# Side-chain swaps in a minibinder against a Weissella phosphoesterase

Target, a phosphoesterase from Weissella: MALEYVVYYRGNLAAGFDYIYAKQTDQHAFYLRVPAEMKTFADITDATFDFSRTNADEVQADDKRRPFASMWQDVSFQWPNIERRLMEILPTWQPEYRGVVTDKTDEWGVRIKFADQPDELRFVGYNDFPADFELFEKWIKSYEGGRLR

Starting minibinder: RPLSAIERYYERLLRYFERRDSEVAADVRASLEAVRQSPDAESRFEIRLAFRDYLHDRGLYGVAA

Co-folded model of the target and the binder:
């Protein structure tokens, strides 16, 4: 089972959203994290941005005129471990974790696509979390720059 | 009074769709009105989630993908 991509987000409309996107393309894999405090990811409703569909040629070319070109990290060597850990963790999760919702609801999601499955798997939460969510977050964020993963 | 975070969300959608898709822009306005008439935060949140599903079903969800 080959992982194509994973997307993680967490936040709310008031605070903005933290994003992680990791994608395999051709013979390479790339990882992007954009913290909520950066303006380009402050609003998950920006219809002009498709976080899951960044062109691999743009990333490999390191074209600074393209969005986020300098923020992508090559994680090709770490990709088998990323794939394995996702396959260990995500099957234990329910599709939805729903607590009491408000305008400041702590919204999160994980979207994942495997090559041998036709559909994206989706996990969402609203002020409720799987028991290992903090460990998952710490792990998936550990690949961000300056830290080997 | 200042716009709430959810009202700013809808205003951004409206600015985007007004010049791109007038039918969707009208639906944005209707959903915003429903939010403004809603009795509590939970109802407002549910209206926003339903509207996100509406955008998703039409392939208009770019950032929310």
């Amino acid at each position: 089972m080959a992982l194509e991509y994973v997307v993680y987000y967490r936040g709310n409309l008031a605070a903005g959203f933290d994003y992680i996107y990791a994608k395999q393309t051709d013979q390479h894999a790339f990882y992007l994290r954009v913290p909520a405090e950066m303006k380009t990811f402050a609003d998950i409703t920006d219809a002009t941005f498709d976080f899951s569909r960044t062109n691999a040629d743009e990333v490999q070319a390191d074209d600074k005129r393209r969005p986020f070109a300098s923020m992508w990290q090559d994680v090709s060597f770490q990709w088998p471990n990323i794939e394995r850990r996702l396959m260990e963790i995500l099957p234990t999760w329910q599709p939805e974790y729903r607590g009491v919702v408000t305008d400041k609801t702590d919204e999160w999601g994980v979207r994942i696509k495997f090559a041998d499955q036709p559909d994206e798997l989706r996990f969402v939460g609203y002020n409720d979390f799987p028991a290992d969510f903090e460990l998952f977050e710490k792990w998936i964020k550990s690949y961000e720059g300056g830290r080997l993963r | 009074r200042p716009l709430s975070a959810i009202e700013r969300y809808y205003e951004r959608l409206l600015r985007y769709f007004e010049r791109r898709d007038s039918e969707v822009a009208a639906d944005v306005r209707a959903s915003l009105e429903a939010v403004r008439q809603s009795p509590d935060a939970e109802s407002r949140f549910e209206i926003r989630l339903a509207f996100r599903d509406y955008l998703h079903d039409r392939g208009l969800y770019g950032v929310a993908a």

All structures and outcomes described here were computed, not measured.

Round 1. Y61E and G62D yielded a binder predicted to grip the target more firmly than the starting design. Both loop positions had only grazed the target. Now E61 formed a salt bridge with target R122, despite the nearby negative charge of E120, and D62 formed one with target R111. The acids plausibly suited this pair of arginines, although the pose also shifted. The variant became the baseline.

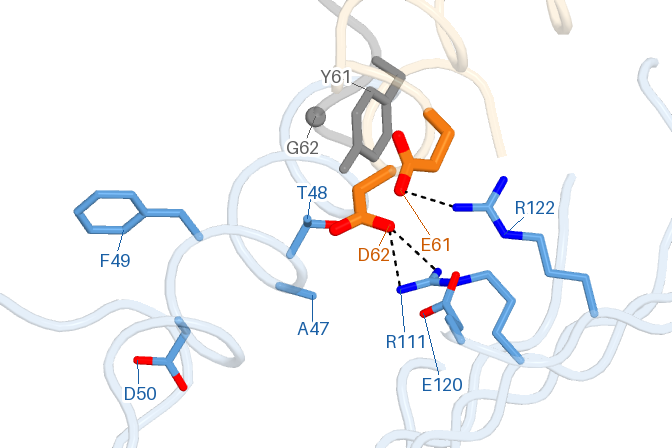
G62D and Y61E near target R111, E120 and R122, with old side chains gray, new ones orange and target residues blue. In every panel, a dashed line is a polar contact in that particular model; the text counts only contacts that most of the models share.

Round 2. The computed effect of A5P, R52K and A65H on binding was favorable. Proline kept alanine's packing against target L13 and A14. K52 retained a hydrogen bond to target Y126 and added a salt bridge to E107. Where A65 had rested on target Y19, histidine hydrogen-bonded to it and reached target Y9 and F17, suggesting that a polar ring suited this aromatic patch. All three swaps were kept, their separate contributions unknown.

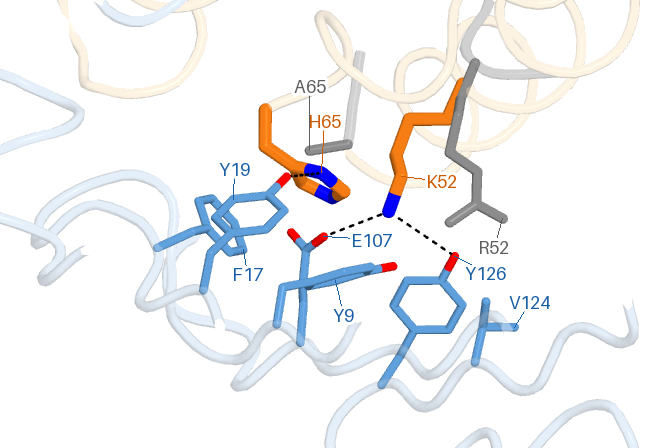
R52K and A65H with target Y9, F17, Y19, E107 and Y126.

Round 3. Given E42R and R48N, the variant was expected to fall far short of the baseline in binding. In the binder's third helix, E42 had lain against target V101, while R48 had touched target L13 and paired with E107. The variant could not be placed reliably, so the loss of that charge pair was only a possible cause.

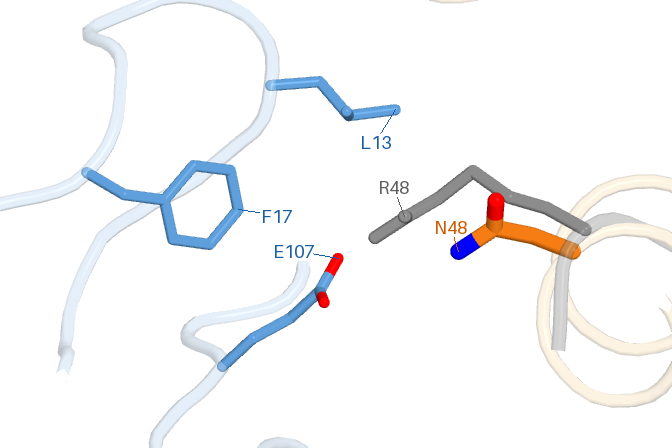
R48N, with the variant laid onto the baseline pose, beside target L13, F17 and E107.

Round 4. The predicted binding outcome for S4L and H56R was a gain over the baseline. Near the binder's N-terminus, L4 brushed target D103, where serine had made no lasting contact. In the third helix, R56 gave up histidine's hydrogen bond to target R122 and set a like charge beside it. These contacts did not explain the gain. Both swaps were carried forward.

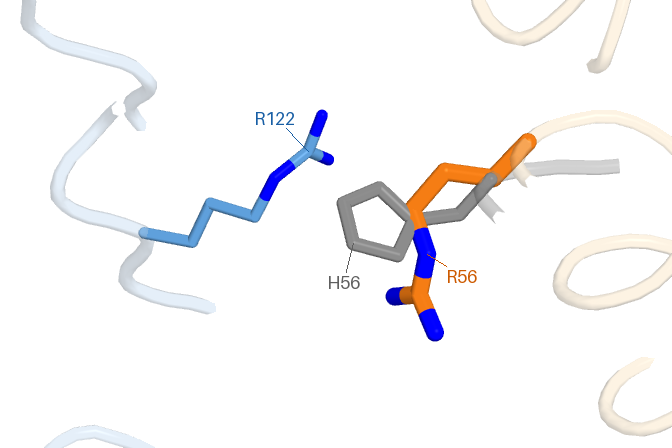
H56R beside target R122.

Round 5. Following Y10F, D62G and V63Y, the design was predicted to bind more weakly than the baseline. Binder position 10 made no steady contact either way. Glycine surrendered D62's hydrogen bond to target T48 and salt bridge to R111, while Y63 settled against target T45. Binder K52 and E61 each lost a salt bridge too, and no single swap could be blamed.

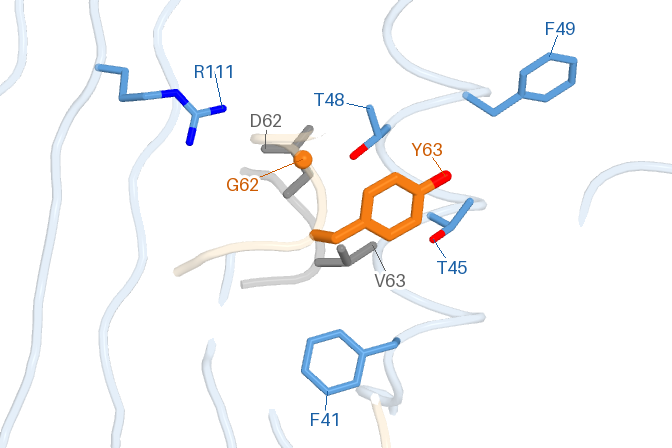
D62G and V63Y with target F41, T45, T48, F49 and R111.

Round 6. E42D and E61K yielded a binder modelled to hold the target far less firmly than the baseline. The shorter D42 scarcely reached target V101, and K61 lost the glutamate's salt bridges to target R111 and R122. A positive charge probably suited those arginines poorly, although the reversal was not tested alone.

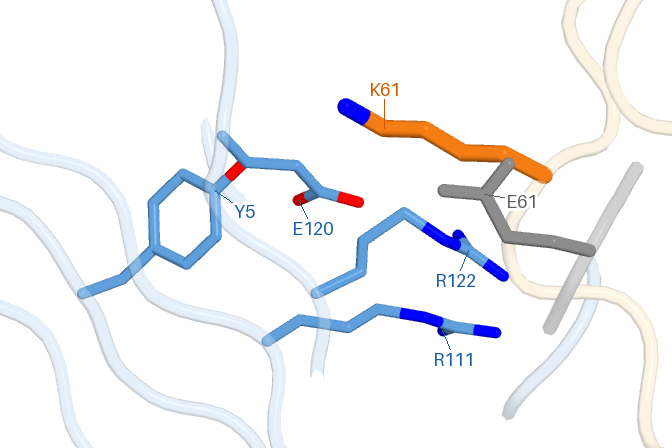
E61K with target Y5, R111, E120 and R122.

Round 7. Y16F and D62G had a favorable effect on predicted binding. In the first helix, Y16 had hydrogen-bonded to target T45, whereas phenylalanine, lacking the hydroxyl, lay against target F41 and A42. Binder Y9 also reached F41, and binder L4 closed onto target D103. The added nonpolar packing may have outweighed the polar contacts lost with D62. This variant became the baseline.

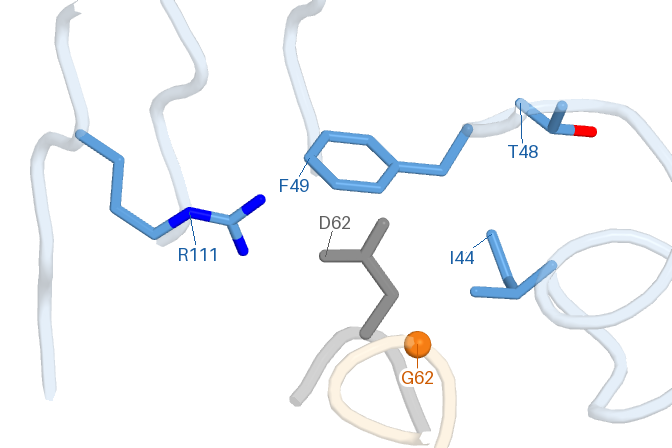
D62G with target I44, T48, F49 and R111.

Round 8. With I6V, G62D and V63Y, the variant was expected to bind less well than the baseline. V6 still touched target L13, and D62 recovered its salt bridge to target R111. However, valine at 63 had rested on target F41, while tyrosine only skimmed T45 and D46, and binder F16 lost target A42. The restored charge pair apparently did not make up for the disturbed packing.

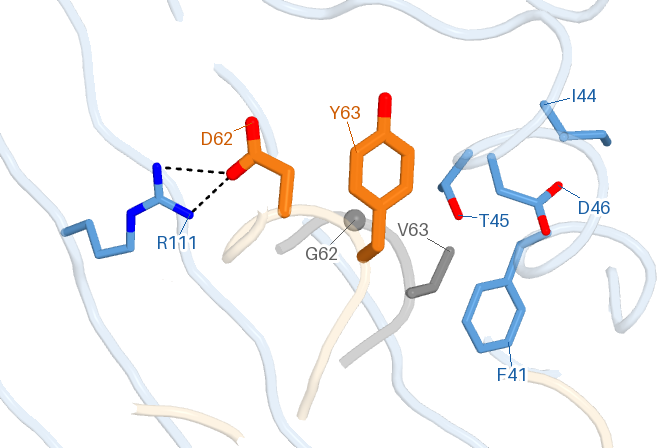
V63Y and G62D with target F41, T45, D46 and R111.

Round 9. Against the baseline, the computed binding outcome for D57R, G62D and V63Y was a loss. Binder position 57 had no stable contact before or after. D62 again paired with target R111, and position 63 again left target F41. Binder Y9 also lost F41, which suggested that the larger ring at 63 unsettled its neighbors on that patch.

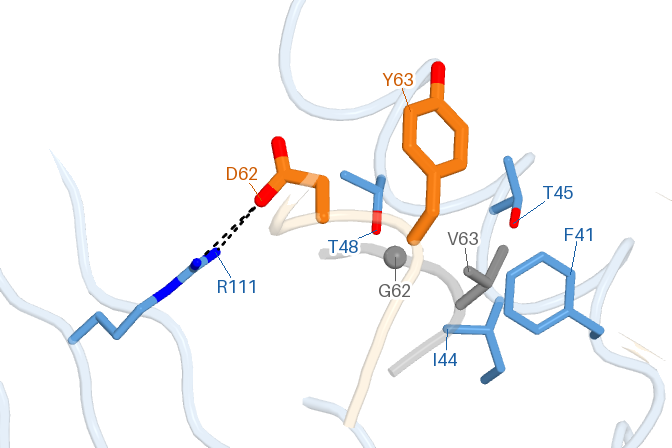
V63Y and G62D with target F41, T45, T48 and R111.

Round 10. After Y9Q and A64T, predicted binding was weaker than the baseline's. Q9 stayed against target L13 and hydrogen-bonded to its backbone, but lacked tyrosine's contact with target F41. Binder position 64 remained disengaged. The pose shifted and binder L13 and F16 also left F41, a plausible source of the loss.

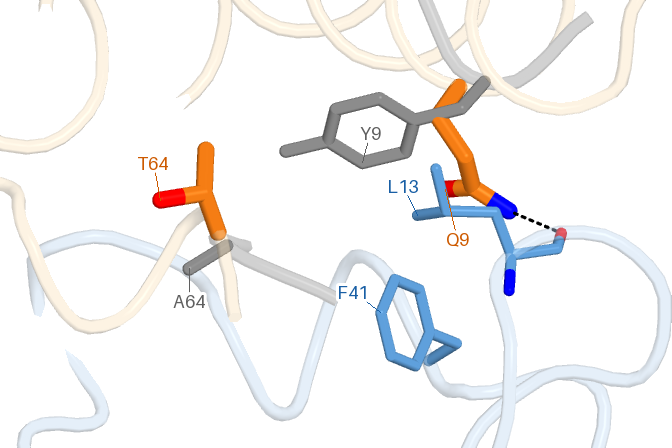
Y9Q and A64T with target L13 and F41.

Round 11. I6V and R8K produced a binder expected to grip less firmly than the baseline. V6 met target L13 as isoleucine had, and neither residue at binder position 8 made a lasting contact, so the swapped sites explained little. Elsewhere, binder L4, F16 and K52 lost their contacts with target D103, A42 and E107, respectively, hinting at an indirect cost.

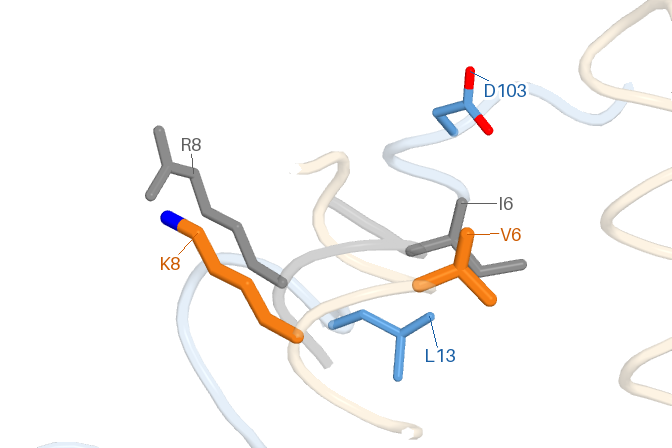
I6V and R8K with target L13 and D103.

Round 12. The modelled effect of A41R and V63F on binding was strongly unfavorable. Binder A41 had touched only target T102; arginine added V101 and a salt bridge to D103. Yet the pose moved, position 63 exchanged target F41 for T45, and binder L13 and F16 lost F41 as well. The new contacts seemed a poor trade for that hydrophobic packing.

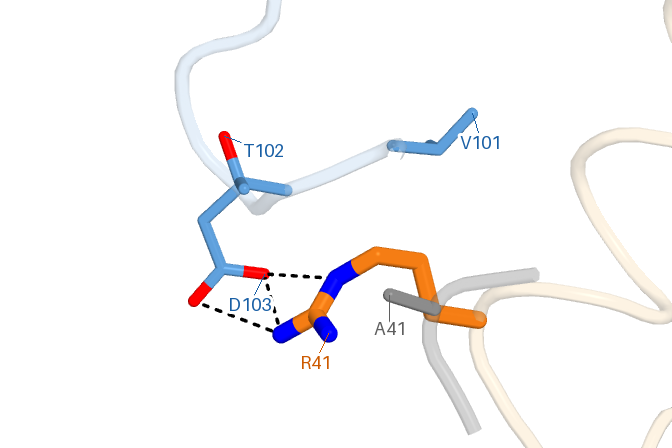
A41R with target V101, T102 and D103.

Round 13. Given Y9M, R44H and V63W, binding was expected to fall far below the baseline's. M9 kept target L13 but lost F41, H44 lacked arginine's salt bridge to target D103, and the bulky W63 merely grazed target F41 and T45 in a shifted pose. Both lost packing and lost charge pairing may have contributed.

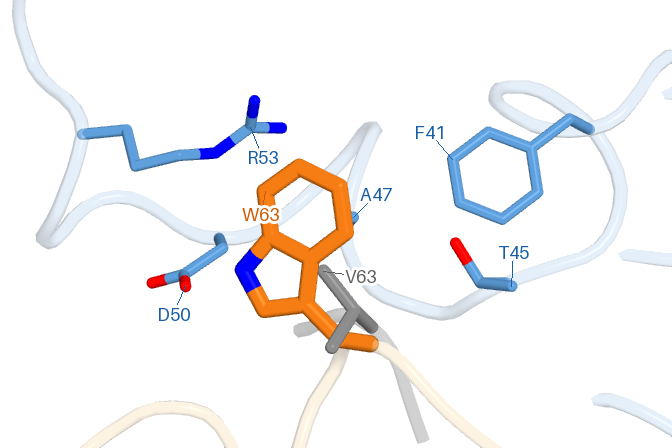
V63W, with the baseline binder laid onto the new pose, near target F41, T45 and A47.

Round 14. Relative to the baseline, the predicted binding outcome for Y9Q and G62D was a wash. Q9 held target L13, but binder positions 9, 13 and 63 all lost target F41. Where glycine had made only glancing contact, D62 hydrogen-bonded to target Y19 and T48 and paired with R111, perhaps offsetting those losses. Neither swap was kept.

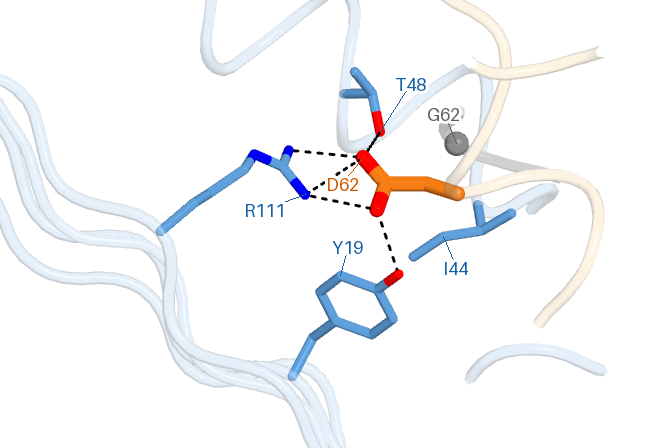
G62D with target Y19, I44, T48 and R111.

Round 15. Following L13I and K52F, the design was computed to bind far more weakly than the baseline. Binder L13 had lain on target F41, but isoleucine, which branches nearer the backbone, found no steady partner. Neither did F52, which could not replace lysine's salt bridge to target E107. Either loss could have mattered.

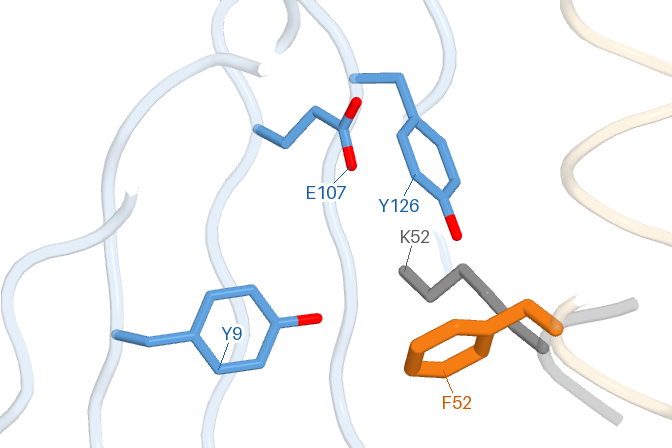
K52F with target Y9, E107 and Y126.

Round 16. R12K and V63Y gave a binder predicted to hold the target less firmly than the baseline. K12 preserved arginine's packing on target F41, whereas Y63 and binder F16 both sat on target T45 instead of F41. As in earlier rounds, a large ring at 63 appeared to fit this patch less well than valine.

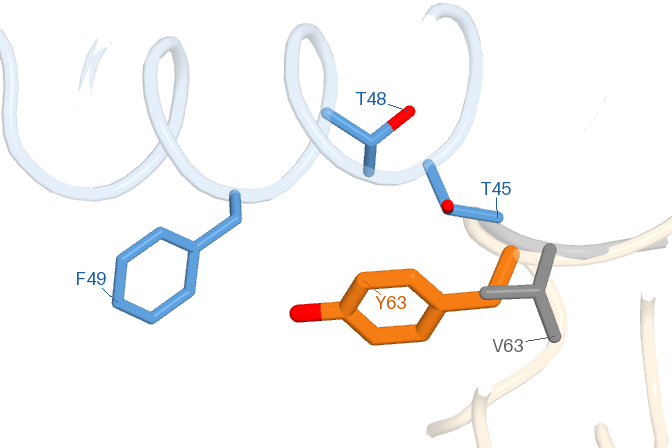
V63Y, with the baseline binder laid onto the new pose, near target T45, T48 and F49.

Round 17. R48N and L49F had a strongly unfavorable effect on predicted binding. Binder F49 lay against target Y126 as leucine had, but the short, neutral N48 hardly reached target L13 and E107 and lost the salt bridge. Together with round 3, this pointed to a need for arginine's length and charge, though R48N was never tried alone.

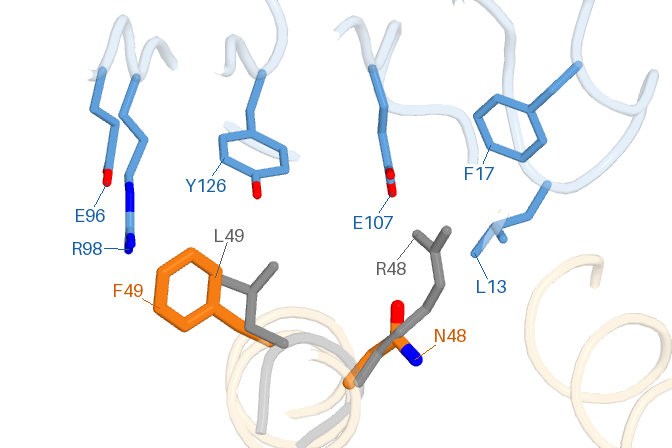
L49F and R48N with target L13, R98, E107 and Y126.

The best design was the baseline set in round 7, predicted to bind far better than the start. It carried S4L, A5P, Y16F, R52K, H56R, Y61E and A65H, with position 62 returned to glycine.

Final minibinder: RPLLPIERYYERLLRFFERRDSEVAADVRASLEAVRQSPDAESRFEIRLAFKDYLRDRGLEGVAH

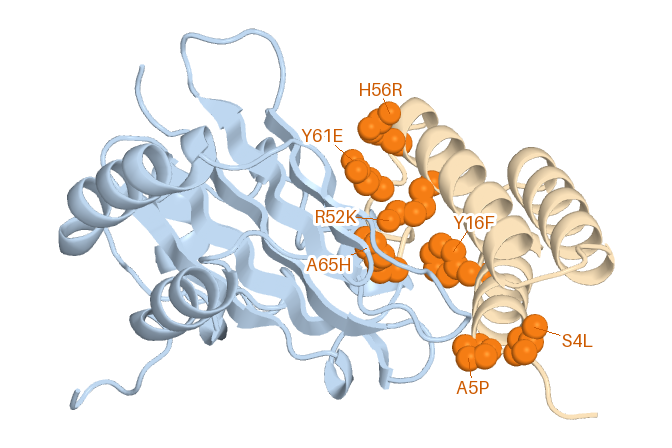
The final complex, with the target pale blue, the binder pale orange and side chains that differ from the start as orange spheres.

The predictions favored nonpolar packing around target F41, supplied by binder Y9, R12, L13, F16 and a compact V63. Binder P5, I6 and Y9 covered target L13, binder F45 and L49 met target Y126, and the polar ring of H65 lay among target Y9, F17 and Y19. They also favored complementary charges: binder R44 against target D103, binder R48 and K52 against target E107, binder E46 against target R98, and binder E61 against target R111 and R122. A salt bridge from binder position 62 appeared dispensable.

The changes to avoid, all inferred from combined swaps, were large aromatics at binder position 63, a positive charge at 61, removal of the charge at 44, 48 or 52, and swaps that drew the first helix off target F41 without compensation.